The target is a type II toxin-antitoxin system HicA family toxin from a Chloroflexota bacterium.

Target sequence: MPRRPRVTGRKVAKVLEKAGFILSRTRGSHHIYRHPESGRRVTVPVHRGRIIPPGTLANILRQAGLNWEDFEGLL

Starting nanobody, numbered sequentially along the chain: QVQLVESGGGSVQAGGSLRLSCAASGNTSSIAAVGWFRQAPGKEREGVAALRTDPPLTYYADSVKGRFTVSLDNAKNTVYLQMNSLKPEDTALYYCAATDNPEGSSRLRPEGYSYWGQGTQVTVSA

This is the structural model for those sequences.
């Protein structure tokens, strides 16, 4: 089983929402999410049908404070 | 260094409820996650429920979903496990565990946790 799932920005956004993040601002294709309790901010590039590059996904998870097991559990 | 003390165990009839407490002391601001584990005689220790502190997330074993709830009281540095609709198969020694490593926590796996309490016994009679 791959440890780095291939997901779209929309799927990542849904994971962030399950983790308590809310959409704060949109700048073009970049959706900015914030967690109201922790103050964390995460930027997600959202393009229809486009898979987020692995390095970008890793950065998103770091900004969100989620490890890969957390992410997989919320998919 | 973090110290954990469990309390709230006891005996209850099937269908009953108990609330376990895990009081944390020491360097509690470093805690990234707290988990509840249990071990019945002759069985391996298994994860029951866990809570991450930032962002706040909860996890449950399938066997307890809908019956158990983990929660945190920051003012008291205490994590609770509310156990409802208890069954005889929930009988076990229950442990609280914590980790200060947000990247290394393995939700419901004991190897992700560095600090452990001594346990509190829960006995559910038919």
């Amino acid at each position: 089983m791959p440890r780095r799932p291939r997901v779209t920005g929309r799927k990542v956004a849904k994971v962030l929402e399950k983790a308590g993040f809310i959409l704060s601002r949109t700048r073009g294709s970049h959706h900015i999410y914030r967690h109201p309790e922790s103050g964390r901010r995460v930027t997600v590039p959202v393009h229809r049908g486009r898979i987020i590059p692995p390095g970008t996904l890793a950065n998103i998870l770091r900004q969100a404070g989620l490890n890969w097991e957390d992410f997989e559990g919320l998919l | 260094q973090v110290q954990l003390v469990e309390s709230g165990g006891g005996s209850v009839q099937a269908g009953g409820s108990l609330r376990l407490s895990c009081a944390a002391s020491g360097n509690t601001s470093s805690i990234a996650a707290v988990g509840w584990f249990r071990q019945a005689p002759g069985k391996e220790r298994e994860g029951v429920a866990a809570l991450r502190t930032d962002p706040p997330l909860t996890y449950y074993a399938d066997s307890v979903k809908g019956r158990f709830t983990v929660s945190l009281d920051n003012a008291k540095n205490t994590v609770y496990l509310q156990m409802n609709s208890l069954k005889p198969e929930d009988t076990a020694l229950y442990y609280c565990a914590a980790t200060d490593n947000p990247e290394g926590s393995s939700r419901l796996r004991p190897e992700g946790y560095s600090y452990w309490g001594q346990g509190t016994q829960v006995t559910v009679s038919a």

Every structure and binding effect described here was computed, not measured.

The first variant changed the binder's aspartate 54 to histidine and proline 55 to alanine, and interaction with the target was predicted to be disfavoured. Both positions lie in the CDR2 loop. Asp54 had formed a salt bridge with the target's Arg40, while Pro55 had nestled against the target's Phe21, His35, Gly65 and Leu66. The variant could not be placed reliably on the target. Histidine lacks the negative charge and alanine lacks the rigid ring, so either edit could have been responsible. The starting design was kept.

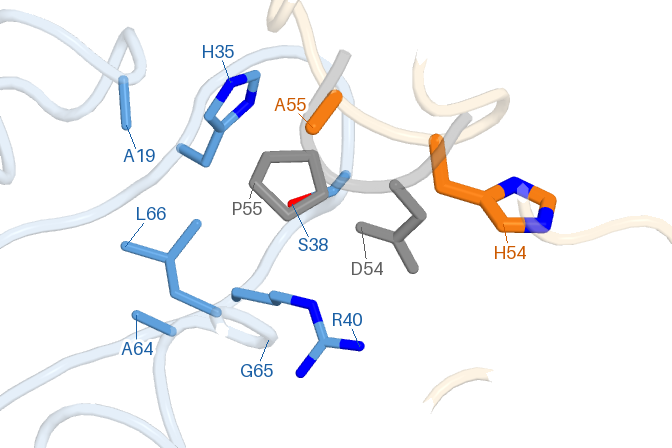
Aspartate 54 to histidine and proline 55 to alanine, laid onto the earlier pose near the target's His35, Arg40 and Leu66, with old side chains gray, new ones orange and target residues blue. Each close-up shows one of several predicted models, with close polar atoms joined by dashes; some don't hold up in repeat predictions, and the text doesn't count them.

Changing arginine 52 to lysine in CDR2 and arginine 109 to glycine in CDR3 boosted predicted affinity. Lys52 kept the hydrogen bond to the backbone of the target's Gly65 and still lay against Asp70, giving up the salt bridge there but reaching Leu66. Arg109 had only grazed the target's Glu69, and glycine made no lasting contact. Meanwhile the binder's Arg107 gained a salt bridge to Asp70 and a backbone hydrogen bond to Glu69, and its Pro56 eased off His35. CDR3 had apparently engaged this acidic helix, though neither edit could be credited alone. Both were carried forward.

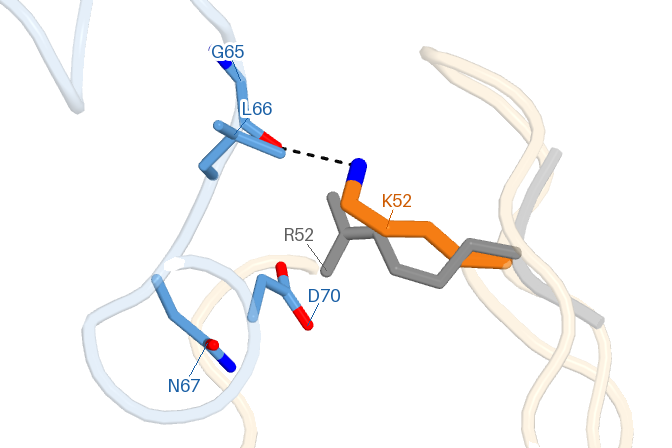
Arginine 52 to lysine, beside the target's Gly65, Leu66, Asn67 and Asp70.

With proline 55 to phenylalanine and serine 106 to lysine, the binder was expected to hold the target far less tightly than the best design so far. Pro55 had fitted against the target's His35, Gly65 and Leu66, and Ser106 in CDR3 had made a backbone hydrogen bond to Glu69. No dependable binding arrangement emerged. Lysine would seem a natural partner for glutamate, so crowding by the large phenyl ring was the likelier problem, although the edits were not tested apart.

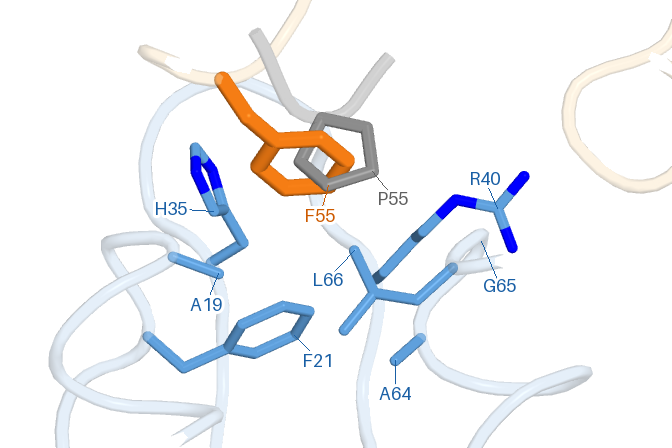
Proline 55 to phenylalanine, among target residues including Phe21, His35, Gly65 and Leu66.

After threonine 99 to aspartate and arginine 107 to tyrosine, both in CDR3, the binder was predicted to bind more loosely. Position 99 had no stable target contact in either form. Tyr107 hydrogen-bonded to the target's Asn67 and Asp70, replacing arginine's salt bridge to Asp70 and its backbone bond to Glu69. The binder's Lys52 took up the salt bridge but left Leu66, Pro55 left His35, and Gly104 lost a backbone bond to Asn67. The new hydrogen bonds seemed not to repay these losses.

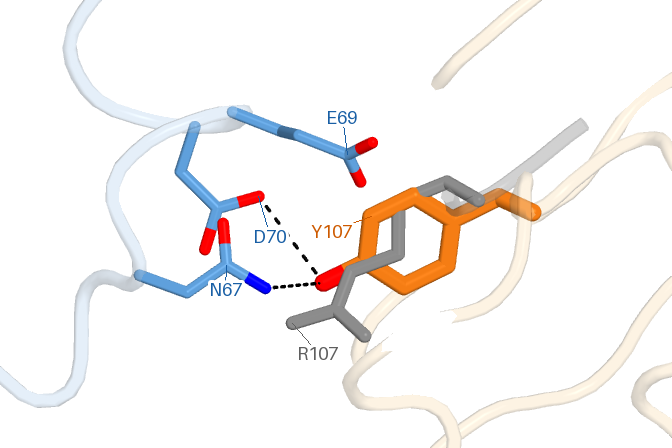
Arginine 107 to tyrosine, with the target's Asn67, Glu69 and Asp70.

The variant with leucine 57 to tyrosine and arginine 107 to isoleucine behaved in the modelling as a severely compromised binder. Leu57 in CDR2 had rested against the target's Ala19, Asp70 and Leu74, a partly greasy surface suited to an aliphatic side chain. Tyrosine is bulkier and more polar, while isoleucine cannot reproduce Arg107's salt bridge to Asp70. With both contacts altered together, the complex could not be modelled with confidence.

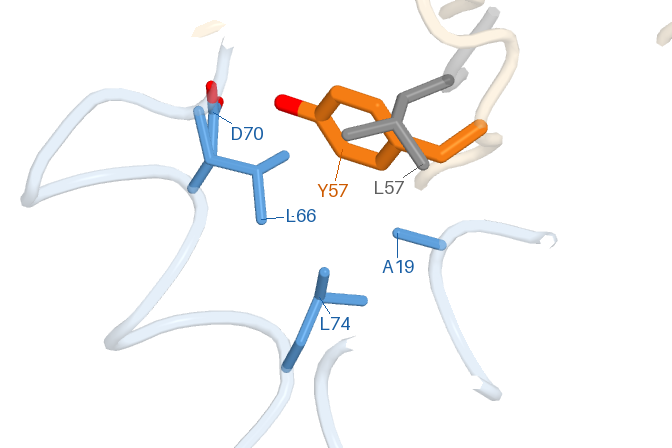
Leucine 57 to tyrosine, near the target's Ala19, Leu66, Asp70 and Leu74.

When proline 55 to methionine and proline 56 to leucine went ahead, the best design so far remained much the better predicted binder. Pro55 had sat against the target's His35, Gly65 and Leu66, whereas Pro56 had only brushed His35 and Glu37. The variant found no convincing position. Both replacements are hydrophobic, so greasiness alone was apparently insufficient. Consecutive prolines restrict the backbone and may have held CDR2 in shape.

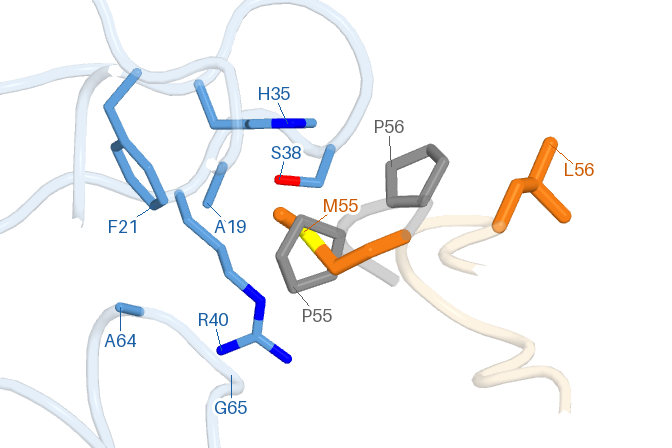
Proline 55 to methionine and proline 56 to leucine, near the target's Phe21, His35, Arg40 and Gly65.

Under proline 55 to aspartate and proline 102 to phenylalanine, the computed interaction was strongly disfavoured. Pro102 in CDR3 had made only glancing contact with the target's Asn67, and the variant's placement was too uncertain to assign new contacts. Aspartate would bring a charge against Gly65 and Leu66, where shedding water is costly, and removing either proline could have loosened its loop.

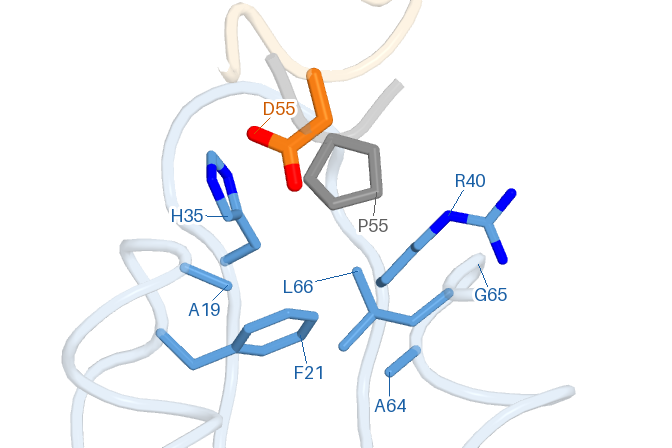
Proline 55 to aspartate, laid onto the earlier pose near the target's Phe21, His35, Gly65 and Leu66.

The pair of lysine 52 to arginine and aspartate 54 to tyrosine sharply compromised predicted affinity and left no trustworthy model of the complex. Lys52 had contacted the target's Gly65, Leu66 and Asp70, and Asp54 had paired with Arg40. Because arginine at 52 had been accommodated in the starting design, suspicion fell mainly on Tyr54, which put a large neutral ring where a small anion had met a positive charge.

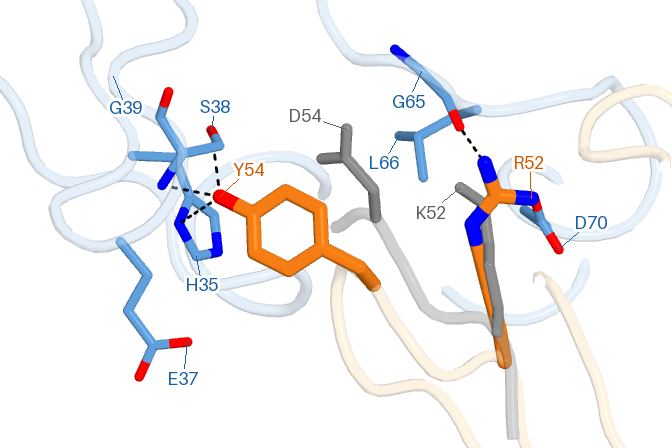
Aspartate 54 to tyrosine and lysine 52 to arginine, near the target's His35, Ser38, Gly65 and Asp70.

The variant carrying glutamate 103 to tryptophan and serine 106 to arginine was expected to bind more tightly than the best design so far. Glu103 had hardly reached the target's Asn67, but tryptophan spread across Arg62, Gly65, Leu66 and Asn67, where a helix runs into a loop. Its broad, flat ring suits exposed backbone and the flank of an arginine. Arg106 traded serine's backbone bond for close contact with the target's Glu69, which the binder's Arg107 now also leaned against. The tryptophan looked like the larger contribution, but it was not isolated. Both edits were carried forward.

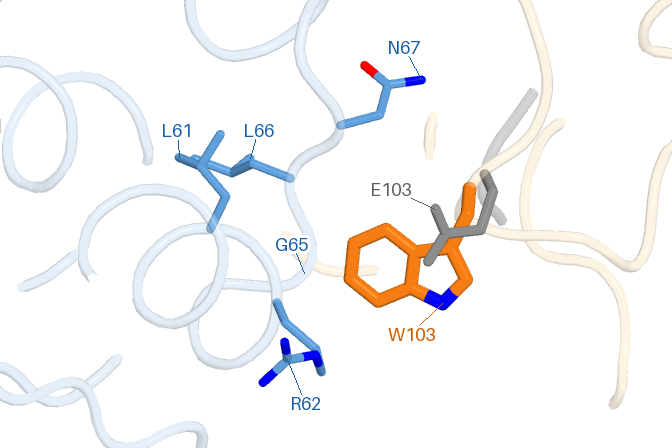
Glutamate 103 to tryptophan, with the target's Leu61, Arg62, Gly65, Leu66 and Asn67.

Following arginine 106 to proline and serine 114 to aspartate, the modelled binding was far looser. Pro106 lost arginine's contact with the target's Glu69, and position 114 in CDR3 stayed out of steady contact. The binder's Arg107 lost its backbone bond to Glu69 and Lys52 drew away from Asp70, although Pro55 and Pro56 gained contact with Phe21 and His35, respectively. The hold on the acidic helix seemed to have slipped, but the contacts did not reveal which edit caused it.

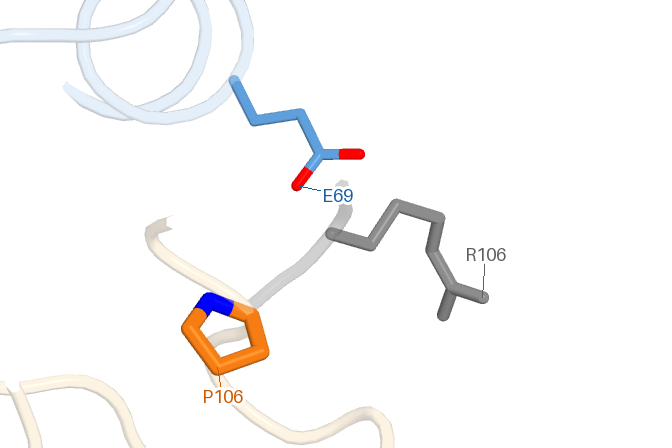
Arginine 106 to proline, beside the target's Glu69.

The variant combining arginine 106 to proline with arginine 107 to phenylalanine behaved as a poorer binder in the predictions. Pro106 only skimmed the target's Glu69. Phe107 kept the backbone bond to Glu69, which needs no particular side chain, but lost arginine's packing there and its salt bridge to Asp70. Removing both positive charges beside these acidic residues plausibly explained the decline.

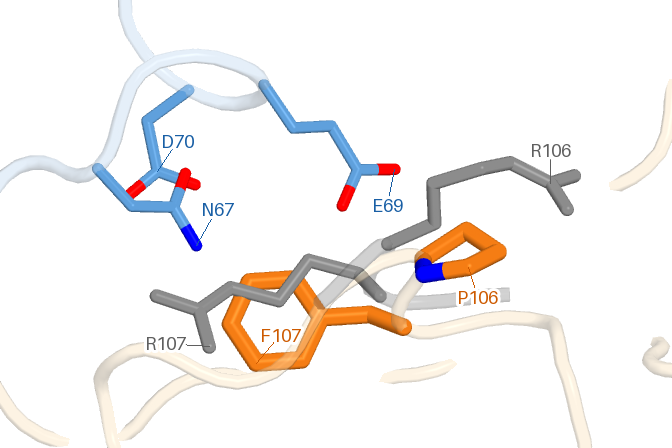
Arginine 107 to phenylalanine and arginine 106 to proline, with the target's Asn67, Glu69 and Asp70.

Once leucine 57 to isoleucine and serine 105 to proline were made, the best design so far was still predicted to be the better binder. Ile57 retained contact with the target's Asp70 but not Ala19 or Leu74, suggesting that branching closer to the backbone denied it leucine's reach. Ser105 had lightly touched the target's Asn67 and Glu69, and proline brushed only Glu69. The binder's Arg106 gained a backbone bond to Glu69, while Arg107 stopped packing against it.

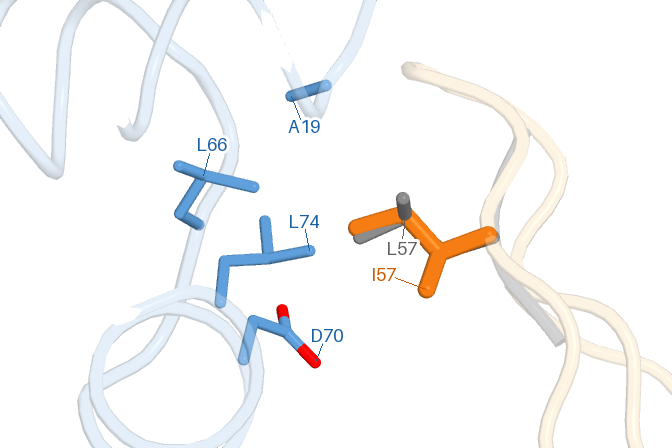
Leucine 57 to isoleucine, near the target's Ala19, Leu66, Asp70 and Leu74.

With arginine 106 to proline and glycine 112 to asparagine, interaction with the target was predicted to be strongly favoured. Pro106 made just fleeting contact with the target's Glu69, and position 112 in CDR3 had no steady contact before or after. The gains arose elsewhere in the binder: Ser105 hydrogen-bonded to Glu69, Trp103 made a backbone bond to Asn67, and Asp54 settled against Arg40. Proline and asparagine both allow less backbone freedom than the residues they replaced, so they may have steadied CDR3. Since Pro106 had also appeared in two poorer variants, its effect apparently depended on the accompanying edit. Both edits were carried forward.

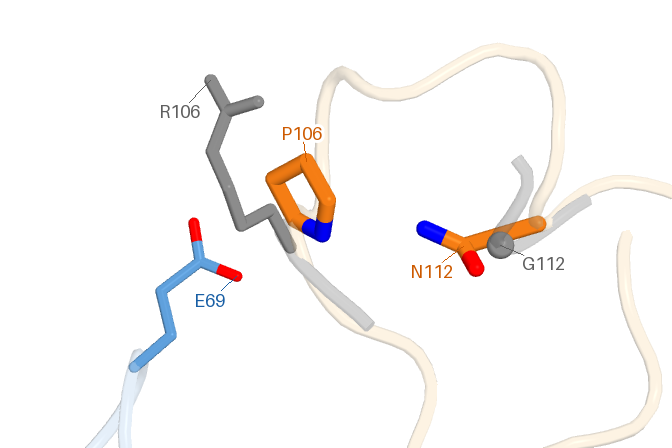
Arginine 106 to proline and glycine 112 to asparagine, with the target's Glu69.

Changing aspartate 54 to tyrosine and proline 55 to threonine greatly reduced predicted affinity. In the best design so far, Asp54 had hydrogen-bonded to the target's Ser38 as well as pairing with Arg40, and Pro55 had touched Phe21, His35, Gly65 and Leu66. The variant had no reliable placement. Threonine is close to proline in size but more polar and less rigid, and tyrosine again removed the charge facing Arg40.

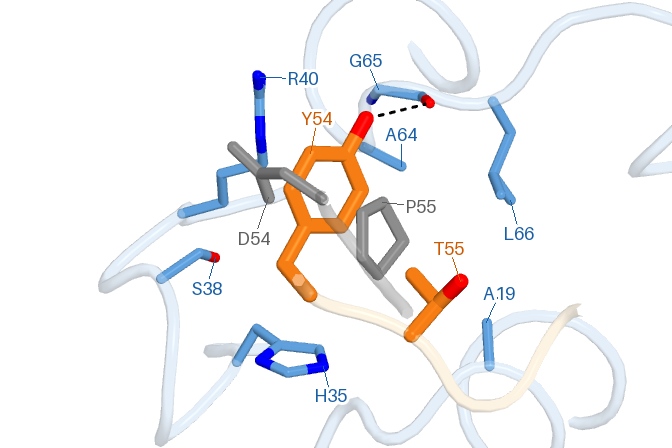
Proline 55 to threonine and aspartate 54 to tyrosine, near the target's His35, Ser38, Arg40 and Leu66.

The variant with tyrosine 59 to valine and proline 106 to glycine was expected to bind much less tightly than the best design so far. Tyr59 in CDR2 had hydrogen-bonded to the target's Asp70, which short, nonpolar valine cannot do. Gly106 gained a backbone bond to Glu69, yet the binder's Trp103 lost its own to Asn67, and Asp54 lost its bond to Ser38 and its close packing with Arg40. The missing hydroxyl, a more flexible CDR3 or both could have unsettled the fit.

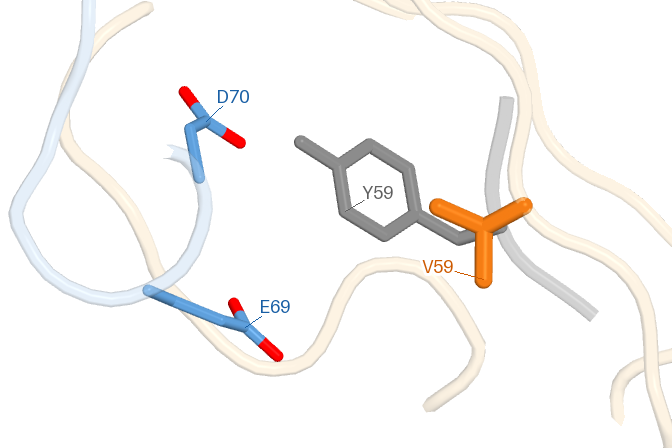
Tyrosine 59 to valine, with the target's Glu69 and Asp70.

After tyrosine 59 to methionine and tryptophan 103 to isoleucine, the binder was predicted to bind far more loosely, and no credible complex was obtained. Methionine could not replace the hydroxyl that had bonded to the target's Asp70. Isoleucine, though hydrophobic, was probably too small to cover Arg62, Gly65 and Leu66 as tryptophan had. The two effects could not be separated.

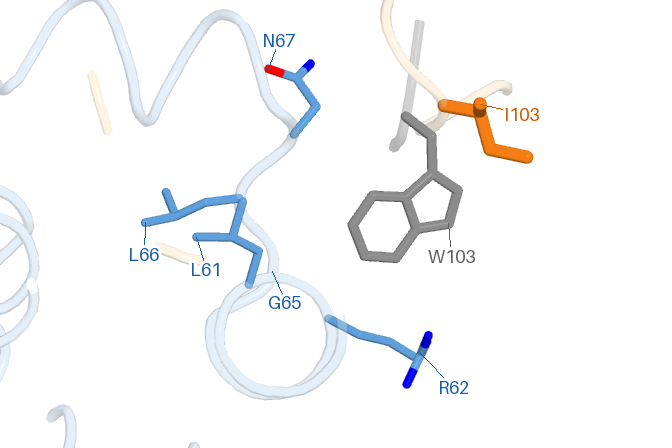
Tryptophan 103 to isoleucine, among the target's Leu61, Arg62, Gly65, Leu66 and Asn67.

The variant with valine 34 to methionine and arginine 107 to tyrosine was modelled as a weaker binder. Position 34 in CDR1 made no stable target contact either way. Tyr107 lay against the target's Asn67, Glu69 and Asp70, with hydrogen bonds to each, and the Asp70 salt bridge again passed to the binder's Lys52. However, Trp103 lost its contact with Leu66 and its backbone bond to Asn67. As before, tyrosine seemed to make its contacts at its neighbours' expense.

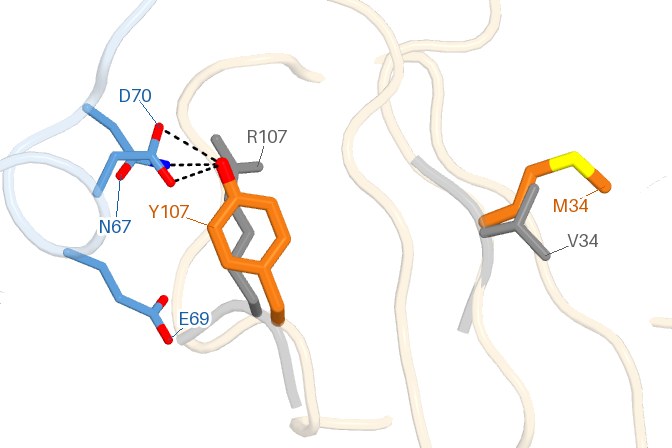
Arginine 107 to tyrosine and valine 34 to methionine, with the target's Asn67, Glu69 and Asp70.

When tyrosine 59 to arginine and glycine 104 to proline were introduced, the best design so far remained by far the better predicted binder. Despite its complementary charge, Arg59 lost the bond to the target's Asp70 and only grazed Glu69. Pro104 kept a backbone bond to Asn67, and the binder's Ser105 gained a bond to Asp70. In CDR2, though, Lys52 withdrew from Asp70 and Asp54 loosened from Ser38 and Arg40, suggesting that the binder had shifted on the target.

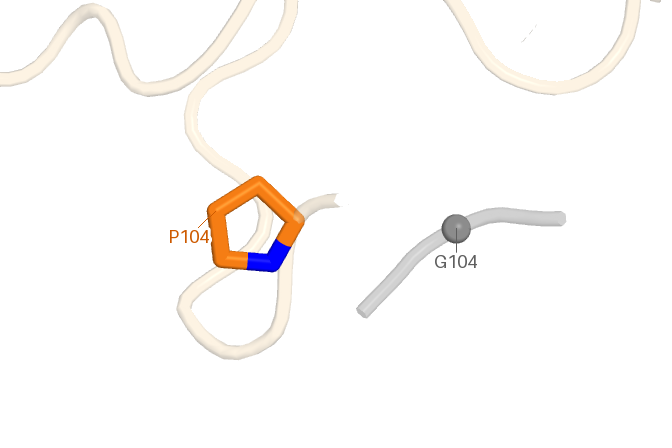
Glycine 104 to proline, with the old binder laid onto the new pose and no target residue close enough to be drawn.

The best design overall carried arginine 52 to lysine, glutamate 103 to tryptophan, serine 106 to proline (by way of arginine), arginine 109 to glycine and glycine 112 to asparagine. It was predicted to bind far better than the starting design, with a confidently modelled interface.

Final sequence: QVQLVESGGGSVQAGGSLRLSCAASGNTSSIAAVGWFRQAPGKEREGVAALKTDPPLTYYADSVKGRFTVSLDNAKNTVYLQMNSLKPEDTALYYCAATDNPWGSPRLGPENYSYWGQGTQVTVSA

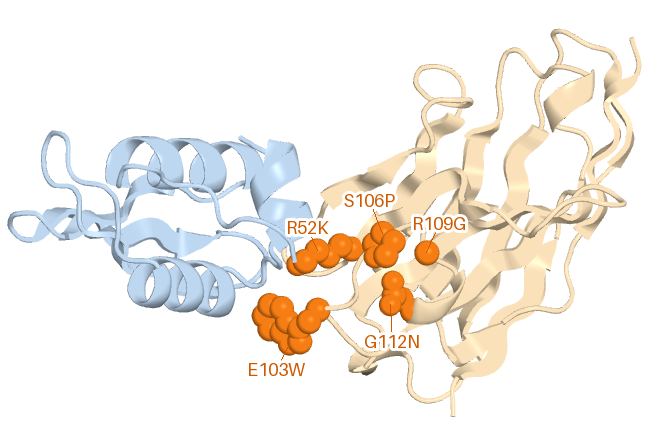
The whole final complex, with the target pale blue, the binder pale orange and side chains that differ from the start as orange spheres.

For this target, the predictions favoured a binder that engaged the stretch from Arg62 to Asp70 with both CDR2 and CDR3. In CDR2, they favoured lysine at 52 to reach the target's Gly65 backbone, a small acid at 54 for Arg40 and Ser38, and compact, rigid proline at 55 against Phe21, His35, Gly65 and Leu66. Leucine at 57 covered the target's Ala19 and Leu74, and tyrosine at 59 offered a hydroxyl to Asp70.

In CDR3, they favoured a broad aromatic ring at 103 over the target's Arg62, Gly65 and Leu66, with backbone bonds from 103 and 104 to Asn67. Serine at 105 and arginine at 107 suited the acidic Glu69 and Asp70. Proline at 106 was favoured together with asparagine at 112, perhaps for loop shape.

The predictions argued against replacing the binder's Asp54, Pro55, Leu57 or Tyr59, shrinking Trp103, or putting a neutral side chain at 107, even one that added hydrogen bonds. Because every variant carried paired edits, these preferences remained inferences, best supported where different replacements at one position fared alike.